Mutational analysis of a minibinder against a NUDIX hydrolase

The target is a NUDIX hydrolase, or possibly one domain of it, from unclassified Oscillospiraceae. Its site combines several strands, a short loop and both ends of the chain, including the last helix.

Target sequence: MRLLFDMDKKDYDPDGTKFFRPSVRGIIVRGGKLALVHSLKYDYYKFPGGGIDDGETHTATLVREVREETGLNVLPESVREYGYVYRAQKGKTEDIFVQENFYYFCGVSDVRSGTSLDGYEAEEQFTLEFAASRYAAEVNRTHDHGEKDGNERFAVMNERDTRVLEMLADELGL

Starting binder, 69 residues: MFELTAFIIDQKTGDLTIKVKELSEAELLAISGLTKADLEAREAAGRAVAREYELEPGIRALALINPIN

A model of the two together, with the target as the first chain:
């Protein structure tokens, strides 16, 4: 799988112990638009996806997380590698926090299921929206995100997904 | 051996088509214009070959080429 770009802060002792929290993200194209999660409360877009549970494959994680966040049912045999983003920084309690985000093109079935949003996702009103990749990237870079704009964790996630949205727009005209 | 995956968007319809093909090293070098040294450097760095095309007006494609074990 190709490296898309690197988000290594290099603010840590390189001999330190690494803590890994890998994640997967779905790229779902319909009618020239992407299936994205829109936070209605804070007005930003993200790719559907999340952390890999113990013993879960990347495909199984995609199926689970995409359904939980959007209600879309990923077709496991349709999953194709796009690339990954490497992230490393000094951890809050760990020596080195490492997170790779793996992005996959996914097909979905015509049948939708219900969502299963957690507390913060429900509070932010995470909503499935089909949006042009370049438009979603513009929203992420230029709109007011409320109190999220002061949050470091959000800033990293927002930059990561926004750069991927821009890459897809540039490479495929999405 | 290499695997080419092409992601093809028809800008008029918004349809995505995915095509997969296996390539020999010789075929890859012939169609890409890369030297063998360029290909080896990309593989050593863990970088896949990625090529963007506009196949026709309004038909965009991204080709990703990865080695097969």
């Amino acid at each position: 799988m190709r490296l898309l770009f690197d988000m290594d802060k290099k603010d840590y002792d390189p001999d330190g112990t690494k803590f890994f929290r890998p994640s997967v993200r779905g790229i779902i194209v319909r009618g020239g638009k992407l299936a994205l999660v829109h936070s209605l409360k804070y007005d930003y877009y993200k790719f559907p996806g999340g952390g890999i549970d113990d013993g879960e494959t990347h495909t199984a994680t995609l199926v689970r997380e995409v359904r939980e966040e959007t209600g879309l049912n990923v077709l496991p045999e349709s999953v194709r590698e796009y690339g990954y983003v490497y992230r490393a920084q000094k951890g809050k309690t760990e020596d080195i926090f490492v997170q790779e985000n793996f992005y996959y093109f996914c097909g979905v079935s015509d049948v939708r299921s219900g969502t299963s949003l957690d507390g913060y996702e429900a509070e932010e009103q995470f909503t499935l929206e089909f949006a042009a990749s370049r438009y979603a990237a513009e929203v992420n870079r230029t709109h007011d995100h409320g109190e999220k704009d002061g949050n470091e964790r959000f800033a990293v996630m927002n930059e990561r997904d926004t750069r991927v949205l821009e890459m897809l727009a540039d490479e495929l005209g999405l | 051996m290499f695997e080419l995956t092409a992601f093809i968007i028809d800008q008029k319809t918004g349809d995505l088509t995915i095509k997969v093909k296996e390539l020999s090293e010789a075929e890859l070098l012939a169609i890409s214009g890369l030297t063998k040294a360029d290909l080896e450097a990309r593989e050593a760095a863990g970088r896949a070959v990625a090529r963007e095309y506009e196949l026709e007006p309004g038909i965009r494609a991204l080709a990703l080429i990865n080695p097969i074990n």

Initially, binder strand residues F7, I9, L16, L62 and L64 cover a largely nonpolar surface that includes target V29, Y82, F105, L172 and L174. All structures and outcomes are computed rather than measured, with each variant judged by how a structure prediction model scores its interface. Mutations are always in the binder, and each variant is built on and compared with the best design so far.

1. F7W, L64N and N69Q together are strongly disfavored by the calculation, and the binder has no reliable placement. Previously, F7 lay against target R80, F105 and L172, and L64 against target R2 and Y82, while N69 made no lasting contact. A bulkier ring or the loss of a nonpolar side chain could disturb this packing.

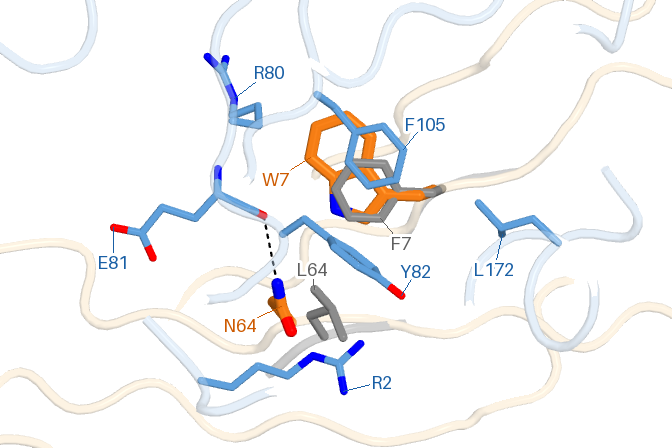
F7W and L64N near target R2, R80, Y82, F105 and L172, with old side chains gray, new ones orange and target residues blue. Only one of the repeated predictions is pictured each time, with dashes for its possible hydrogen bonds; the text follows the consensus of the predictions, so the two can differ.

2. With Q11R, A61I and L62F, predicted affinity is much lower and the binding mode is uncertain. In the starting design, loop residue Q11 hydrogen-bonds to the target L172 backbone, A61 is peripheral, and L62 sits against target Y82, E171 and L172. Phenylalanine may fit that space poorly, although its effect is not isolated.

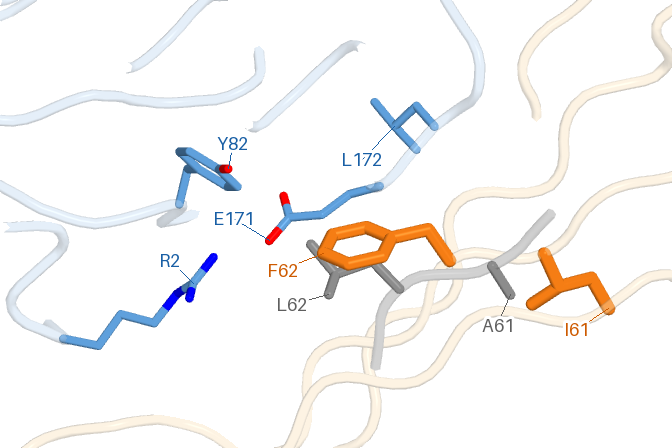
L62F and A61I beside target Y82, E171 and L172.

3. The variant I18Y, A48R, L62R is far inferior by the score and yields no dependable complex. The original residues contact target R80, R2 and the Y82/L172 patch, respectively. One new arginine may repel target R2, and the other may force a charge onto a nonpolar surface.

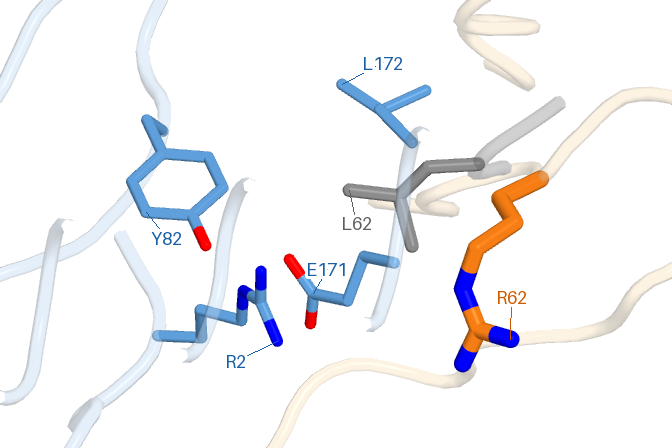
L62R superimposed on the earlier pose, with target Y82, E171 and L172.

4. I9M alone is favored by the calculation and gives the new best design so far. On the first strand, methionine keeps isoleucine's contacts with target L172 and L174 and also reaches target V29 and G32. Its longer, unbranched side chain plausibly spans this patch more fully.

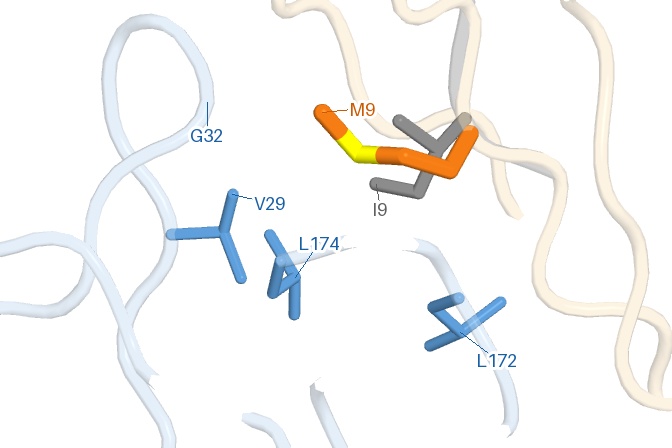
I9M among target V29, G32, L172 and L174.

5. L55K leaves predicted affinity essentially unchanged and is not adopted. Neither residue at this second-helix position engages the target consistently, which may explain the tolerance for a charge. Binder M9 loses its contact with target G32 at no evident cost.

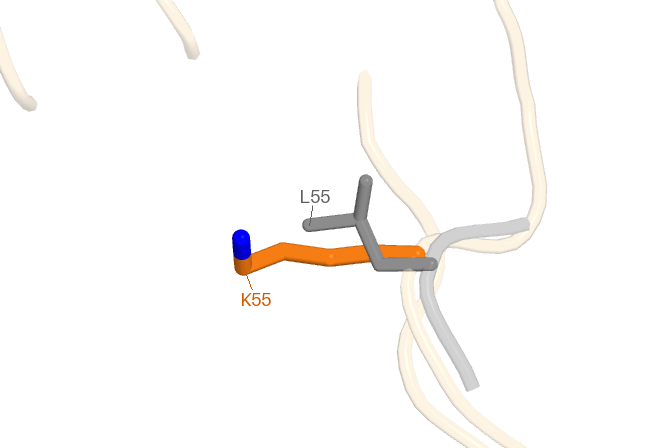
L55K, with no target residue near enough to be drawn.

6. M9V, A48D and R60K together score about level with the best design so far and are not kept. Valine retains target L172 and L174 but gives up V29 and G32. On the third strand, R60 hydrogen-bonds to the backbone of target D170 and E171, whereas lysine bonds only to D170. Meanwhile, binder D48 gains hydrogen bonds to the backbone of target M1 and R2, so gains and losses may cancel.

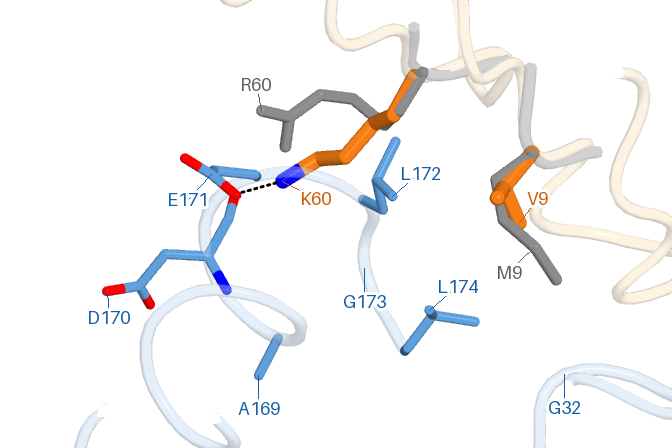
R60K and M9V with target G32, D170, E171, L172 and L174.

7. Combining M9A, L16Y and L64M lowers predicted affinity sharply, and the model cannot place the binder with confidence. Alanine removes most of the side chain that spanned target V29 to L174, and tyrosine may crowd the spot where second-strand L16 meets target V29 and F105. Packing on target Y82 could also suffer at binder position 64.

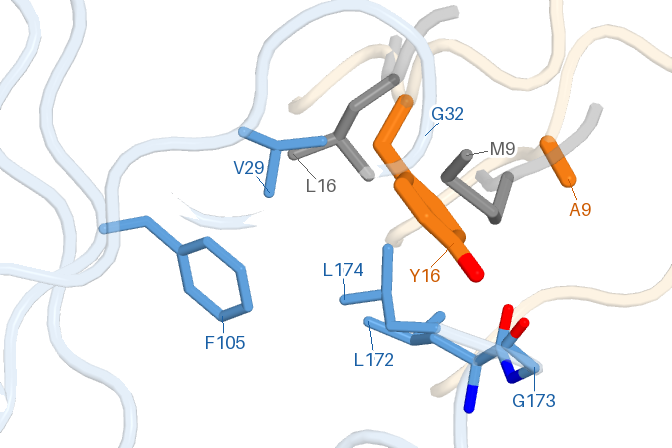
L16Y and M9A overlaid on the earlier pose, near target V29, F105, L172 and L174.

8. F7S, L16V and V20I are heavily disfavored as a set, leaving the predicted complex ill defined. Binder V20 only grazed target R80, whereas F7 and L16 both rested on target F105. Shortening both probably strips nonpolar cover from that ring.

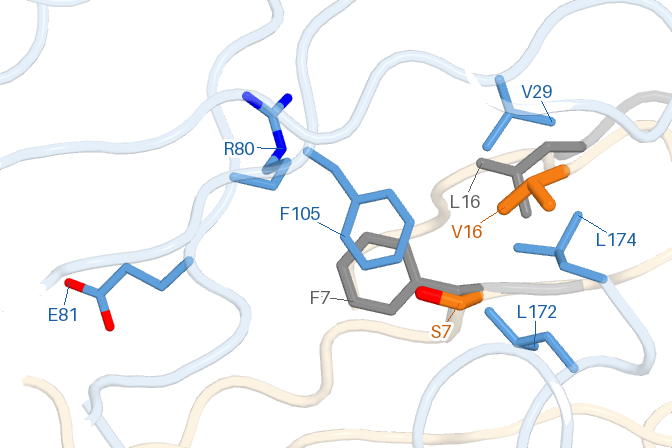
F7S and L16V in the earlier pose, with target V29, R80, F105 and L172.

9. The combination G14T, G46A, R60N is markedly inferior by the score, with no trustworthy docking. Binder G14 formed a backbone-to-backbone hydrogen bond with target G32, a geometry threonine may strain, while G46 only brushed target M1. Asparagine may also be too short to reach the backbone of target D170 and E171.

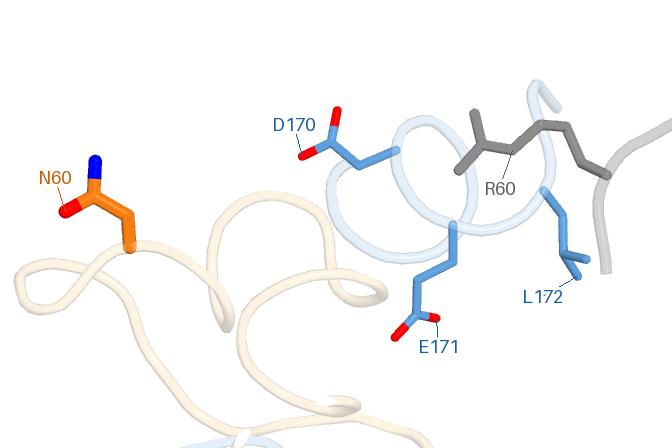
R60N placed on the earlier pose beside target D170, E171 and L172.

10. For M9R, K12D and A48K, predicted affinity is far lower and no clear binding mode emerges. Binder K12 had no stable partner on the target. Likelier causes are a charge replacing M9 among target V29, L172 and L174, or a lysine next to the like-charged target R2.

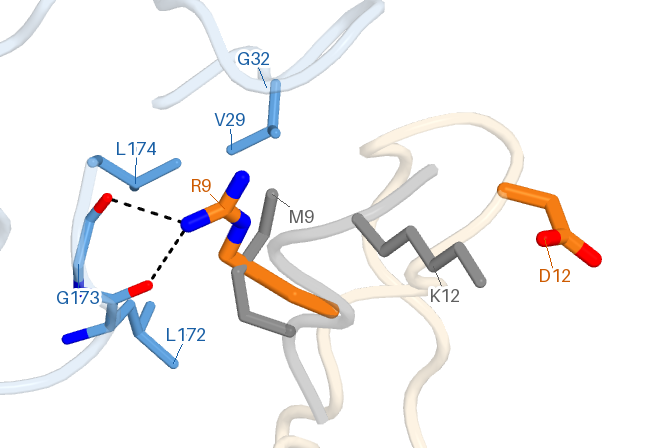
M9R and K12D with target V29, G32, L172 and L174.

11. Q11E, R47S and E52A are strongly disfavored by the calculation, and the binder's position becomes uncertain. Removing binder E52 should relieve repulsion from target E171, but also sacrifices packing against it. Binder Q11 only skimmed target L172 and G173, and R47 had no regular contact, so the size of the loss is not well explained.

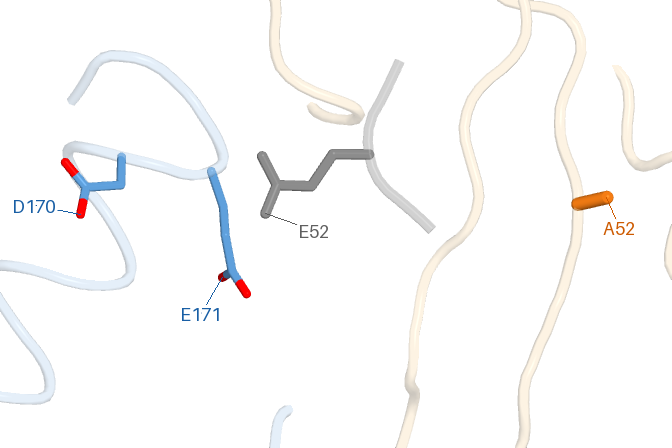
E52A superimposed on the earlier pose, near target D170 and E171.

12. The variant M9F, E56R, R60K is superior by the score, and all three mutations carry forward. Phenylalanine loses target V29 but lies along target G32, L172, G173 and L174, and binder Q11 gains a hydrogen bond to the G173 backbone. Binder K60 bonds to the target D170 backbone and rests on L172, while R56 has no persistent contact. A flat ring may suit this glycine-lined edge, but no mutation can be credited alone.

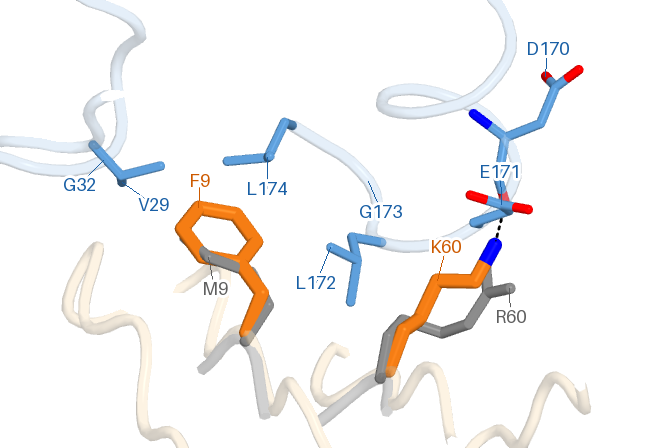
M9F and R60K with target G32, D170, L172, G173 and L174.

13. E3D alone gives a much lower predicted affinity, and the model no longer settles on a pose. This first-strand residue had no sustained contact with the target, and aspartate preserves its charge. The contacts do not explain the result.

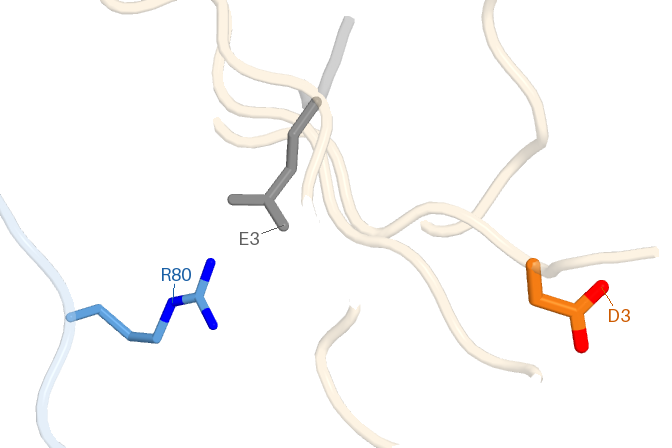
E3D overlaid on the earlier pose, with target R80.

14. With F7L, F9W and L62M, the design is far inferior by the score and lacks a reliable placement. All three original side chains converge on target L172. The replacements remain hydrophobic, which suggests that shape matters here as well as nonpolar character.

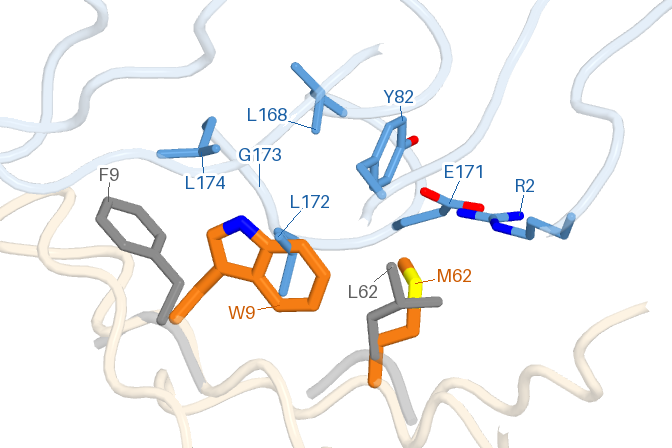
F9W and L62M in the earlier pose, near target Y82, E171, L172 and L174.

15. F9M, K36E and L55K are strongly favored by the calculation, and this variant becomes the best design so far. Methionine contacts only target L172 and L174. Binder Q11 shifts its hydrogen bond from the backbone of target G173 to that of L172 and now lies against G173, while binder A48 and A50 lose contact with target R2. Neither E36 nor K55 steadily touches the target, and L55K was neutral in variant 5. An effect on the binder's fold or charge distribution is possible, but the contacts do not account for so large a gain.

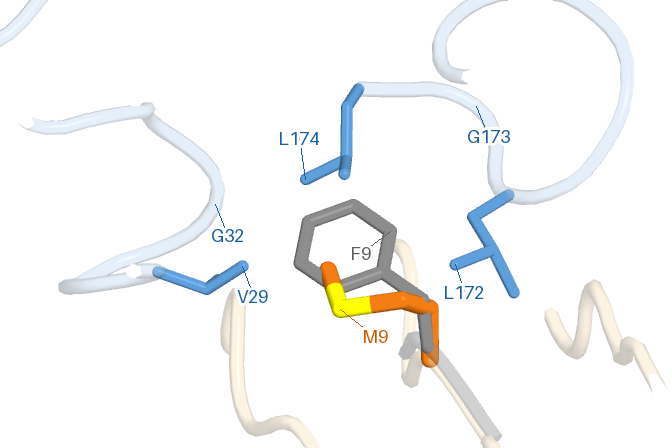
F9M among target V29, G32, L172, G173 and L174.

16. L16A, E54V and N66Q reduce predicted affinity greatly. Alanine loses target F105 and scarcely reaches V29, binder position 54 loses a marginal contact with target E171, and binder Q11 no longer lies against target G173. Binder Q66 gains a hydrogen bond to target E81, which apparently cannot make up for the lost packing.

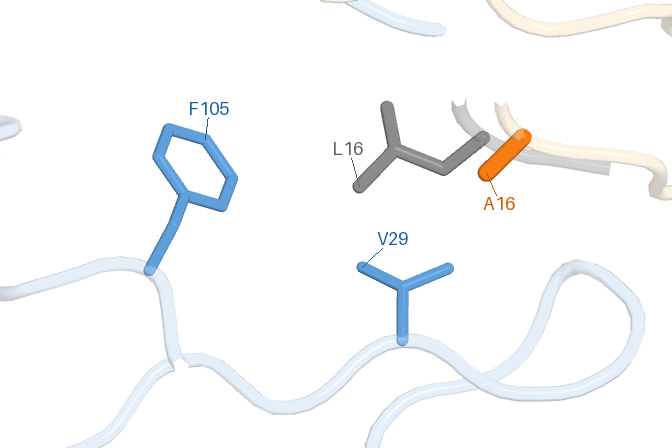
L16A opposite target V29 and F105.

17. A61K by itself is heavily disfavored. Like alanine, lysine at this third-strand position makes only glancing contact with target E171 and L172, and binder A50 regains contact with target R2. These contacts offer no explanation for the drop.

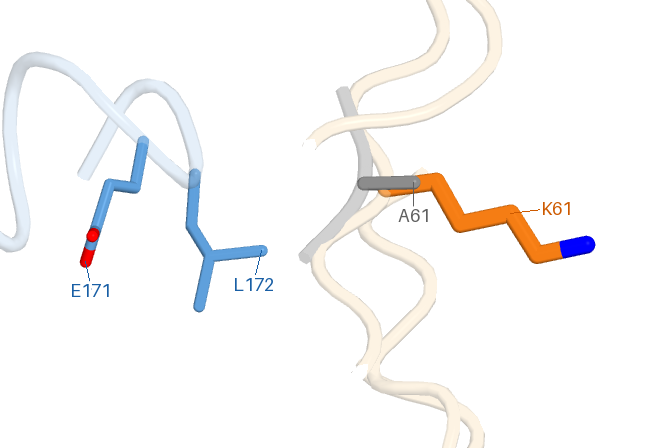
A61K beside target E171 and L172.

The best design overall is variant 15, which differs from the start by I9M, K36E, L55K, E56R and R60K. Its predicted affinity is far higher than that of the starting design, and its interface is modelled with confidence.

Final binder: MFELTAFIMDQKTGDLTIKVKELSEAELLAISGLTEADLEAREAAGRAVAREYEKRPGIKALALINPIN

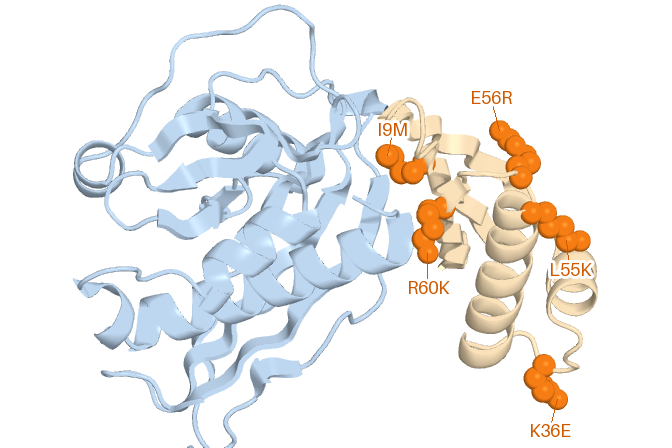
The whole final complex, with the target pale blue, the binder pale orange and side chains that differ from the start as orange spheres.

Against this target, the predictions favor a closely fitted hydrophobic strand face. Binder F7 covers target R80, F105 and L172, binder L16 meets target V29 and F105, and binder L62 and L64 share target Y82. Every variant that alters one of these four is far inferior, although each carries other mutations too. Binder position 9 is more adaptable and suits a nonpolar side chain against target L172 and L174. Methionine is the only replacement favored in isolation, while phenylalanine and valine are accommodated in combinations.

Around this core, the favored design hydrogen-bonds to the target backbone: binder G14 to target G32, binder Q11 to target L172, and a long basic side chain at binder position 60 to target D170. The predictions argue against shrinking, enlarging or charging the four core residues and, less directly, against alanine, arginine or tryptophan at position 9 and positive charge facing target R2. Binder E3 and A61 are also best retained, since E3D and A61K are each strongly disfavored despite little or no contact with the target.